Researcher: The target is a bacterial HicA family toxin from a type II toxin-antitoxin system: MARKFTDRSGRSWIVEREHGRHELVFRPAAGSPGDEQVAPLPTSAHTQDPYELSDGELQRMLERARPRYKKPKGPPPF

The starting antibody Fv, numbered sequentially along each chain, is: VH: EVQLQQSGPELVKPGASVKISCKASGYGSTGNYINWMKQSPEKSLEWIGEIIIKTGETTDNQKFKAKATLTVDKSSSTAYMQLKSLTSEDSAVYYCARGAIDYWGQGTSVTVSS VL: DIVLTQSPASLAVSLGQRATISCRASESLTSSGHDYVQWYQQKPGQPPKVLIYAGDFLASGVPARFSGSGSGTDFSLNIHPVEEDDIAMYFCQQSNDAPFTFGGGTKLEIK

This is the structural model for those sequences.
């Protein structure tokens, strides 16, 4: 489930809960620069559905989020 | 605040099936992901799988794929777990829990005896 | 599957002292700078109750005498000072990779 979110600095995000790991993923919206950010699901929120979290809750989670690790591709041979 | 209410204890014979319910209520209940766990007296907790109430989509532990089937009734925010072909190895307390496995239902005891 | 090994299996601690429970994982539970580890308390006849999530974050309503620490494959739950209400089973759990798995549990007693 995905939700649009605009942070306090005016940056736009697509917020999703992914399978395989209990986390929220903040993806920069189209045209926004930067890396995806991830945070573990909170235990203090009333819900863990991005659509039902308040903007304040999403802002607090984003402040704790870290850049999503992507395994670097190796350099081309040669 | 989400509340998870599970169905009552089950005493069943080998070979039977049971269906355990987990009703979510309270603020945010329709947006929940529901996880299912097994706790037997001689084993630690085991994760069975997760179901999304809004979509019915599941992620299952392969170990339990042939034993347990997870379903949902979206209109009542109720998740179900059906256990089939029961043996004494299936005697345990079964729990549902909210998506981060943070708020747990009260548990459902299943006893399989001849 | 990621195997979680808790130690000790049983622990007796005097009131007011520190209890430390270890959880070791067969694979890292740290991903993208986060620790995907929870700690639970379970009293007889009750469901588990979350104490710590994401390695070291205190769950809502949990007393500050509970704390989590560690990284990678080695994590700990600390209880200081130990109170009589802390007599329970304690479990670690990983949410880094499905199937999600639990440690075998540690029984805490007061001596």
């Amino acid at each position: 489930m995905a939700r649009k979110f605009t942070d306090r600095s005016g940056r736009s995000w697509i917020v999703e809960r992914e399978h395989g790991r209990h986390e929220l993923v903040f993806r920069p919206a189209a045209g926004s620069p930067g890396d995806e950010q991830v945070a573990p699901l909170p235990t203090s929120a009333h819900t863990q559905d991005p659509y039902e979290l308040s903007d304040g809750e999403l802002q607090r989670m984003l402040e704790r989020a870290r850049p999503r690790y992507k395994k670097p591709k190796g350099p081309p041979p040669f | 605040e989400v509340q998870l209410q599970q169905s009552g204890p089950e005493l069943v014979k080998p070979g039977a099936s049971v269906k355990i319910s987990c009703k979510a209520s309270g603020y945010g209940s329709t947006g929940n992901y529901i996880n299912w766990m097994k706790q037997s007296p001689e084993k630690s907790l085991e994760w069975i799988g997760e179901i999304i109430i809004k979509t019915g989509e599941t992620t299952d532990n392969q170990k339990f794929k042939a034993k347990a089937t997870l379903t949902v009734d979206k209109s009542s925010s109720t998740a179900y777990m059906q256990l089939k072909s029961l043996t004494s190895e299936d005697s345990a307390v079964y729990y549902c829990a909210r998506g981060a496995i943070d708020y747990w239902g009260q548990g459902t005891s299943v006893t399989v005896s001849s | 599957d990621i195997v979680l090994t808790q130690s000790p299996a049983s622990l007796a601690v005097s009131l007011g002292q520190r209890a430390t429970i270890s959880c070791r994982a067969s694979e890292s539970l740290t991903s993208s700078g986060h620790d995907y580890v929870q700690w639970y308390q379970q009293k007889p006849g009750q469901p588990p109750k979350v104490l710590i999530y994401a390695g070291d974050f205190l769950a809502s309503g949990v007393p500050a005498r509970f704390s989590g620490s560690g990284s990678g494959t080695d994590f700990s739950l600390n209880i200081h000072p130990v109170e009589e209400d802390d007599i329970a089973m304690y479990f670690c759990q990983q949410s880094n990779d499905a199937p999600f798995t639990f440690g075998g549990g540690t029984k805490l007693e007061i001596k």

Modeller: All structures and binding outcomes here are computed predictions, not measurements.

Researcher: Light-chain Y53 rests against target T43, while light-chain L58 has no lasting contact. Does Y53W+L58Q leave binding intact?

Modeller: Yes, and predicted binding improves greatly, making this variant the parent. W53 spans target P42 and T43, while Q58 stays clear. Heavy-chain A100 also gains target H22 and P42. The broader ring probably suits the proline surface, though neither swap is isolated.

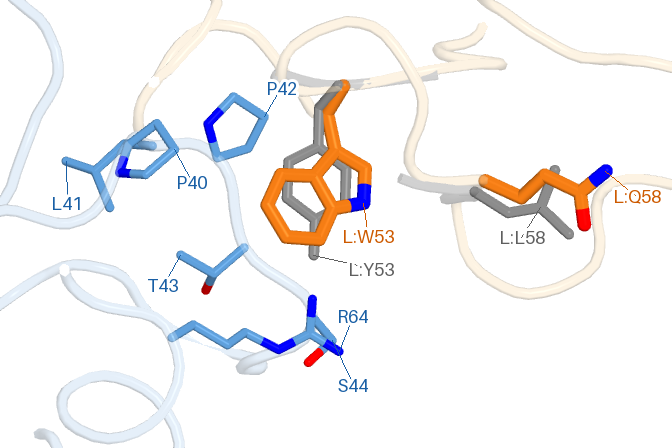
Light-chain Y53W+L58Q near target P42 and T43, with old side chains gray, new ones orange and target residues blue. In every panel, a dashed line is a polar contact in that particular model; a bond that most other predictions lack is treated as absent in the text.

Researcher: Heavy-chain T30 grazes target E52, and heavy-chain I101 lies against target H22. Does T30N+I101P preserve affinity?

Modeller: No, predicted affinity drops sharply, and no reliable pose emerges. Proline may distort the loop beside target H22, but T30N could contribute.

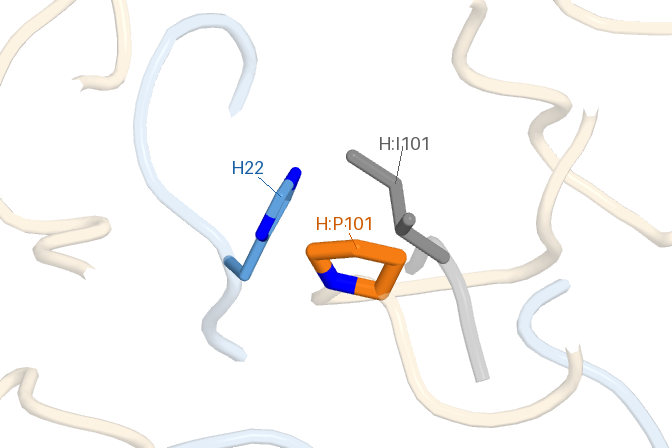
Heavy-chain I101P beside target H22.

Researcher: The backbone of light-chain G33 hydrogen-bonds to target R66. Should G33A go into affinity maturation?

Modeller: No; it seems to undermine predicted binding severely, leaving no trustworthy complex. Perhaps the loop needs backbone angles that favor glycine, or lacks room for even a methyl group.

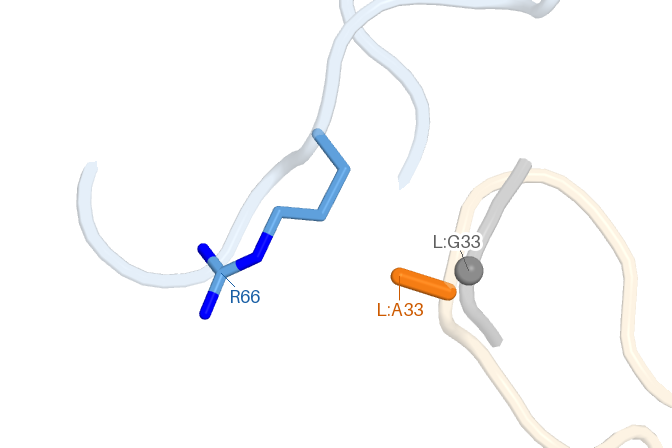
Light-chain G33A beside target R66.

Researcher: Heavy-chain A100 nestles among target H22, L41 and P42, its backbone hydrogen-bonded to target Q48. Is A100P likely to harm binding?

Modeller: Yes, it is predicted to be very harmful. The new contacts are uncertain, but proline adds bulk, restricts the backbone and removes its amide hydrogen, any of which could spoil a close fit.

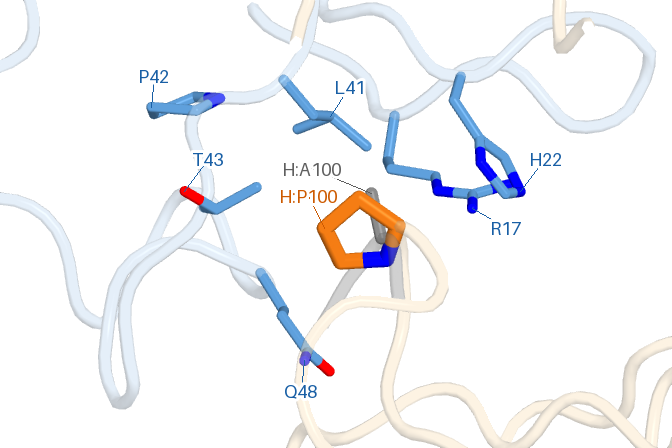
Heavy-chain A100P among target H22, L41, P42 and Q48.

Researcher: Light-chain Y36 contacts target R21, E23 and P40, hydrogen-bonding to E23, and light-chain F57 leans on target R64. Does Y36D+F57D make the antibody bind better?

Modeller: No, it is predicted to bind far worse, with no dependable pose. Replacing the tyrosine ring with a negative charge near target E23 is a plausible cause, though the swaps are not separated.

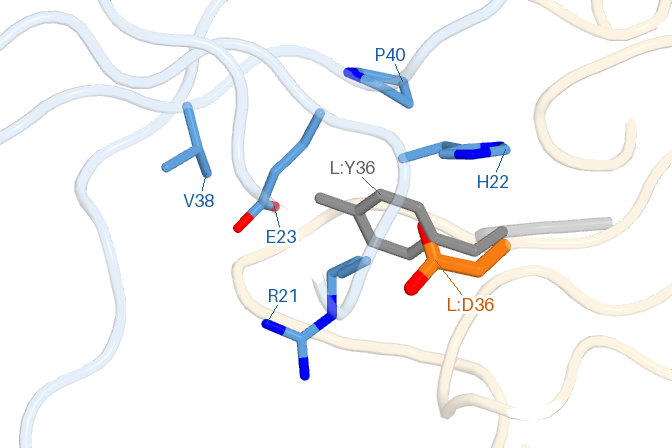
Light-chain Y36D, overlaid on the parent's pose, near target R21, E23 and P40.

Researcher: Back at the alanine beside target H22, L41 and P42, would heavy-chain A100Q lose grip on the target?

Modeller: Yes, its predicted grip loosens greatly, and its placement is unresolved. Glutamine is probably too long and polar for a space that suits a methyl group.

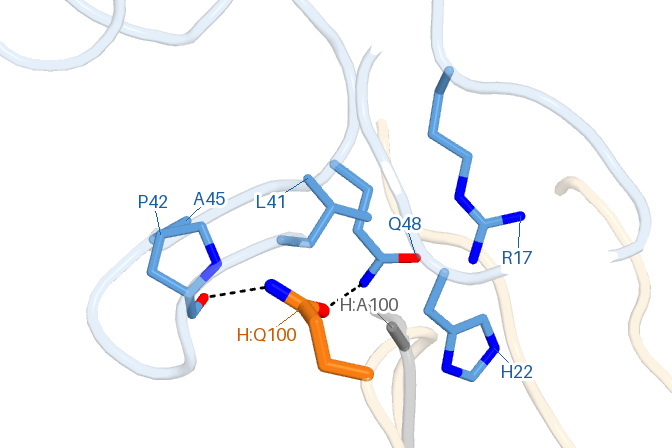
Heavy-chain A100Q among target H22, L41 and P42.

Researcher: Heavy-chain K54 touches target M1 and forms a salt bridge with target D49. Does heavy-chain K54V+A100S, which also replaces that alanine, leave binding intact?

Modeller: No, it badly impairs predicted binding, and no clear pose results. Valine cannot keep the salt bridge, and serine may bury an unpartnered hydroxyl. Either could be responsible.

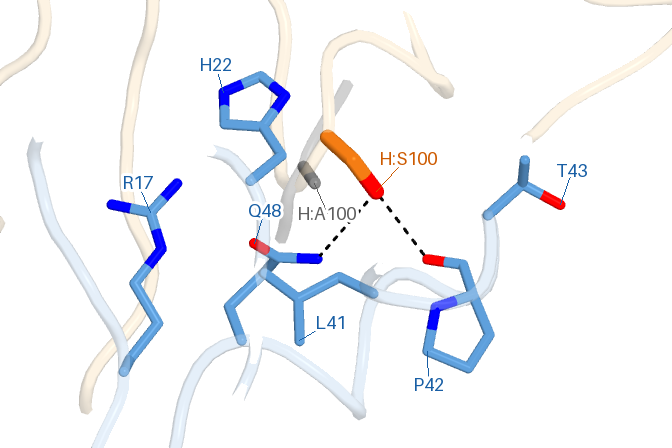
Heavy-chain A100S among target H22, L41 and P42.

Researcher: Heavy-chain G28 has no stable contact, heavy-chain T59 brushes target H19, and light-chain N96 hydrogen-bonds to target R21. Does heavy-chain G28S+T59Y + light-chain N96D leave affinity unchanged?

Modeller: No, predicted affinity actually increases, and this becomes the parent. Y59 settles against target H19, while D96 keeps its backbone hydrogen bond to target R21 and adds a salt bridge there. S28 stays unengaged. Both fuller packing and charge pairing may help.

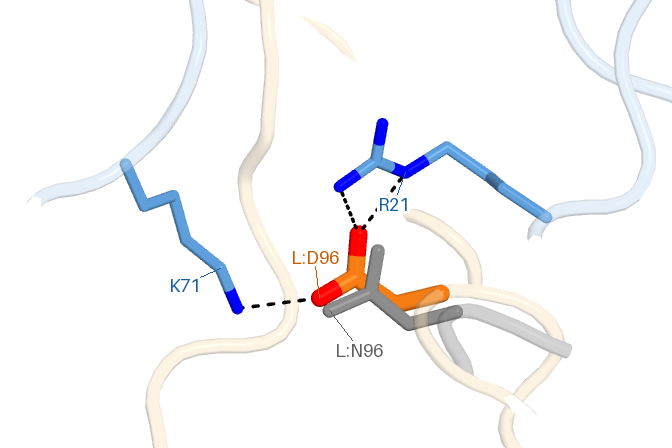
Light-chain N96D with target R21 and K71.

Researcher: Light-chain A54 sits against target P40. Does A54D belong in affinity maturation?

Modeller: No; it seems to weaken predicted binding. Aspartate still meets target P40, but that nonpolar ring probably offers nothing to repay stripping water from a charge.

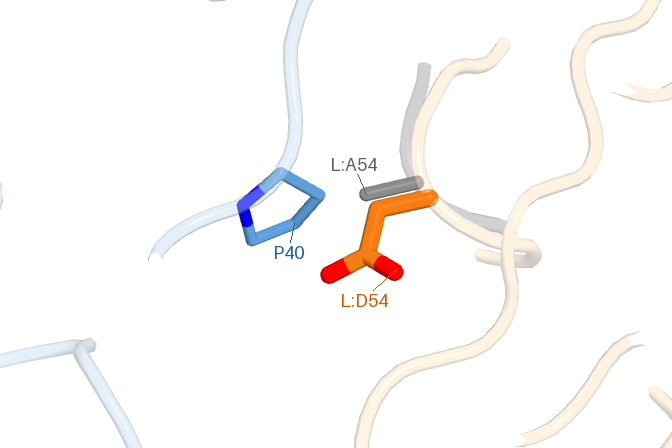
Light-chain A54D beside target P40.

Researcher: Heavy-chain Y33 lies against target R17 and D49. Is Y33L likely to be harmful?

Modeller: Yes, the predicted harm is large. Leucine touches target Q48 instead. Despite some gains elsewhere, heavy-chain G99 loses its hydrogen bond to target R17, and heavy-chain A100 loses target L41 and P42. The tyrosine may therefore help seat the neighboring loop.

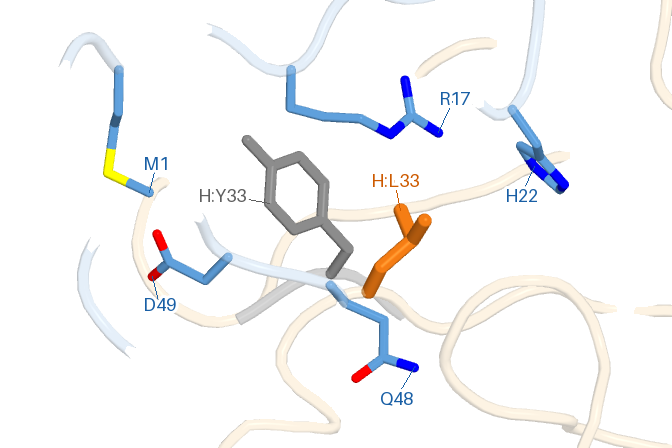
Heavy-chain Y33L near target R17, Q48 and D49.

Researcher: Light-chain G33 skims target R66, light-chain A54 meets target P40, and light-chain D97 just reaches target G20 and K73. Does G33D+A54E+D97L improve binding?

Modeller: No, modelled binding is much worse, with no reliable contacts to inspect. Positions 33 and 54 have each resisted a larger side chain, so crowding is plausible, although losing D97 may also matter.

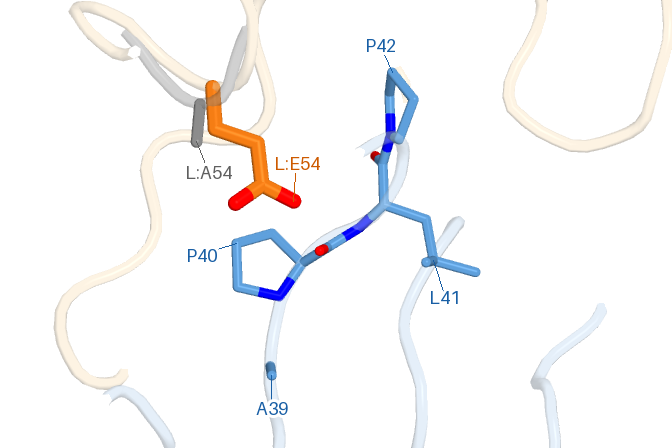
Light-chain A54E, overlaid on the parent's pose, near target A39 through P42.

Researcher: Light-chain F57 rests on target R64. Would F57N lose grip?

Modeller: No, its grip is predicted to tighten, and it becomes the parent. Asparagine only grazes target R64, while heavy-chain Y33 gains target H19. These contacts do not clearly explain the gain.

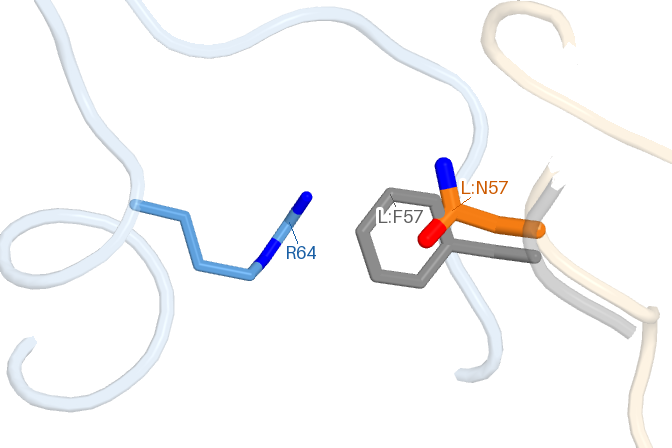
Light-chain F57N beside target R64.

Researcher: The backbone of heavy-chain G99 hydrogen-bonds to target R17, and light-chain Q58 and S60 brush target S44. Does heavy-chain G99L + light-chain Q58K+S60T leave binding intact?

Modeller: No, it impairs predicted binding. L99 contacts target R17, T47 and Q48, but the backbone bond disappears, as does the bond from heavy-chain E50 to target H22. K58 loses touch with target S44, while T60 still brushes it. The added packing may not repay the lost hydrogen bonds, though no swap is isolated.

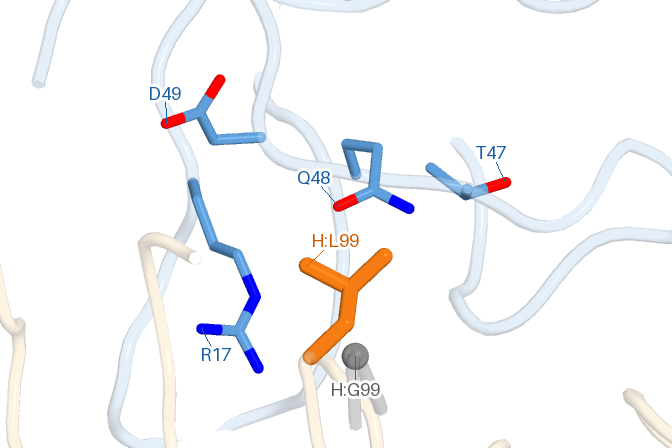
Heavy-chain G99L near target R17, T47 and Q48.

Researcher: Heavy-chain Y59 covers target H19 and G20, and light-chain F100 covers target G20, R21 and H22. Does heavy-chain Y59L + light-chain F100R preserve affinity?

Modeller: No, computed affinity falls steeply. L59 keeps only target H19. R100 hydrogen-bonds to target H22 and the G20 backbone, but sits close to the like-charged target R17, which loses its bond to heavy-chain G99. Repulsion and lost aromatic packing probably outweigh the new bonds.

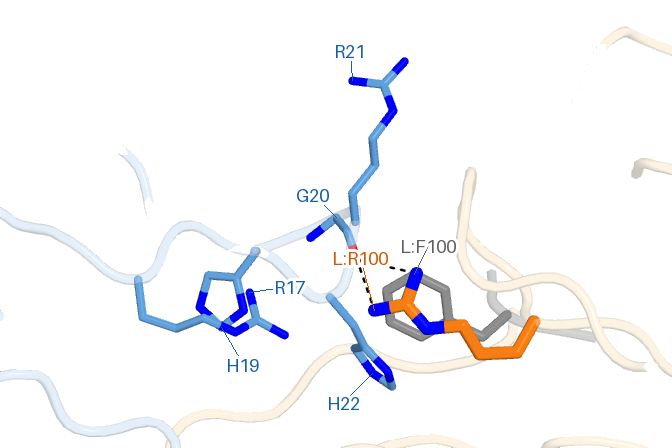
Light-chain F100R near target R17, G20 and H22.

Researcher: Heavy-chain S28 grazes target E52, light-chain Y36 holds target R21, E23 and P40, and light-chain Q38 meets target P42. Should heavy-chain S28G + light-chain Y36P+Q38A enter affinity maturation?

Modeller: No; predicted binding suffers greatly, and the pose is uncertain. Earlier parents carry heavy-chain G28, so suspicion falls on the light-chain swaps, which remove contacting side chains and may bend the backbone.

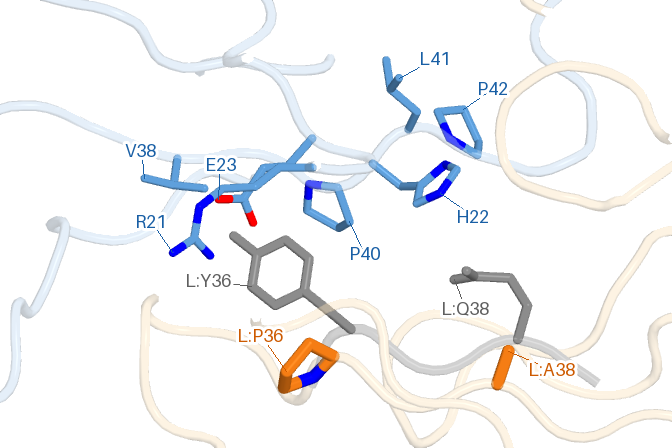
Light-chain Y36P+Q38A near target R21, E23, P40 and P42.

Researcher: Heavy-chain E50 forms a salt bridge with target R17 and hydrogen-bonds to target H19 and H22. Light-chain H34 bonds to the target V38 backbone and touches target P40 and R66, while light-chain Y36 bonds to target E23. Is heavy-chain E50N + light-chain H34Y+Y36F likely to hurt?

Modeller: Yes, the expected harm is severe, with no convincing pose. The swaps remove a charge, enlarge a ring and delete a hydroxyl, so several polar contacts may fail together.

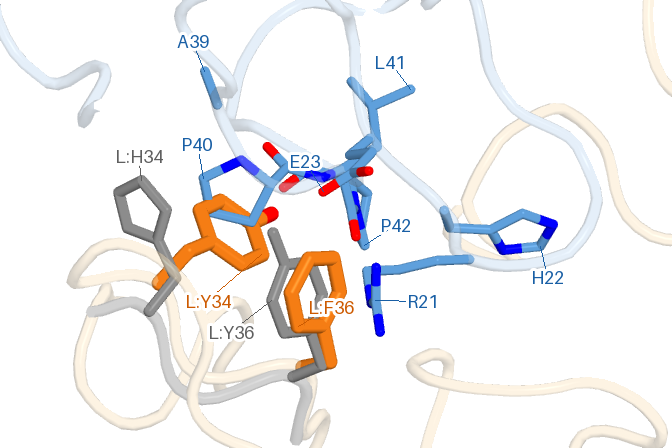
Light-chain H34Y+Y36F, overlaid on the parent's pose, near target R21, E23 and P40.

Researcher: Heavy-chain Y33 touches target R17, H19 and D49, while heavy-chain Y59 and light-chain F100 together line target H19 through H22. Would heavy-chain Y33G+Y59L + light-chain F100L lose grip?

Modeller: Yes, its modelled grip loosens drastically, leaving the contacts unresolved. Losing these rings probably strips support from the target loop, although their shares cannot be separated.

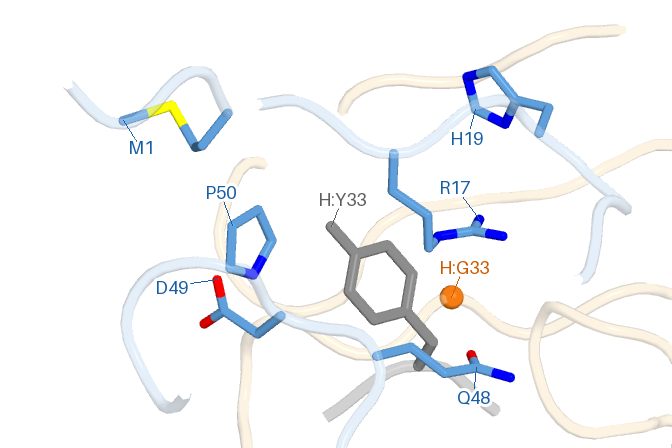
Heavy-chain Y33G near target R17, H19 and D49.

Researcher: Which design comes out best?

Modeller: The one carrying heavy-chain G28S+T59Y and light-chain Y53W+F57N+L58Q+N96D. It is predicted to bind far better than the start, with moderate confidence in its interface: VH: EVQLQQSGPELVKPGASVKISCKASGYSSTGNYINWMKQSPEKSLEWIGEIIIKTGETYDNQKFKAKATLTVDKSSSTAYMQLKSLTSEDSAVYYCARGAIDYWGQGTSVTVSS VL: DIVLTQSPASLAVSLGQRATISCRASESLTSSGHDYVQWYQQKPGQPPKVLIWAGDNQASGVPARFSGSGSGTDFSLNIHPVEEDDIAMYFCQQSDDAPFTFGGGTKLEIK

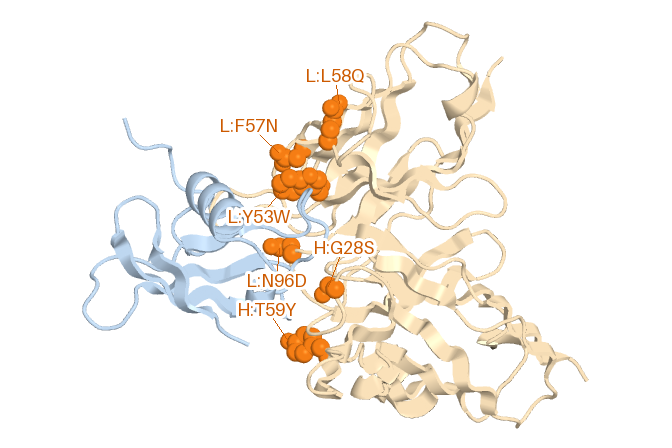
The final complex, with the target pale blue, the binder pale orange and side chains changed from the start as orange spheres.

Researcher: What does this target want from a binder?

Modeller: The predictions favor aromatic rings around two patches. Heavy-chain Y33 and Y59 and light-chain F100 line the target stretch from R17 to H22, while light-chain Y36 and W53 meet target P40, P42 and T43. Acidic side chains suit positions with a positive partner, as heavy-chain E50 has in target R17, and light-chain D96 in target R21 and K71. Much of this rests on combined swaps. A ring is not preferred everywhere, since asparagine beats phenylalanine at light-chain 57.

They also favor small residues at close approaches: alanine at heavy-chain 100 and light-chain 54, and glycine at light-chain 33 and probably heavy-chain 99. They argue against enlarging those residues, adding proline to the contact loops, or placing a negative charge against target P40 and, less certainly, against putting like charges beside target R17 or E23.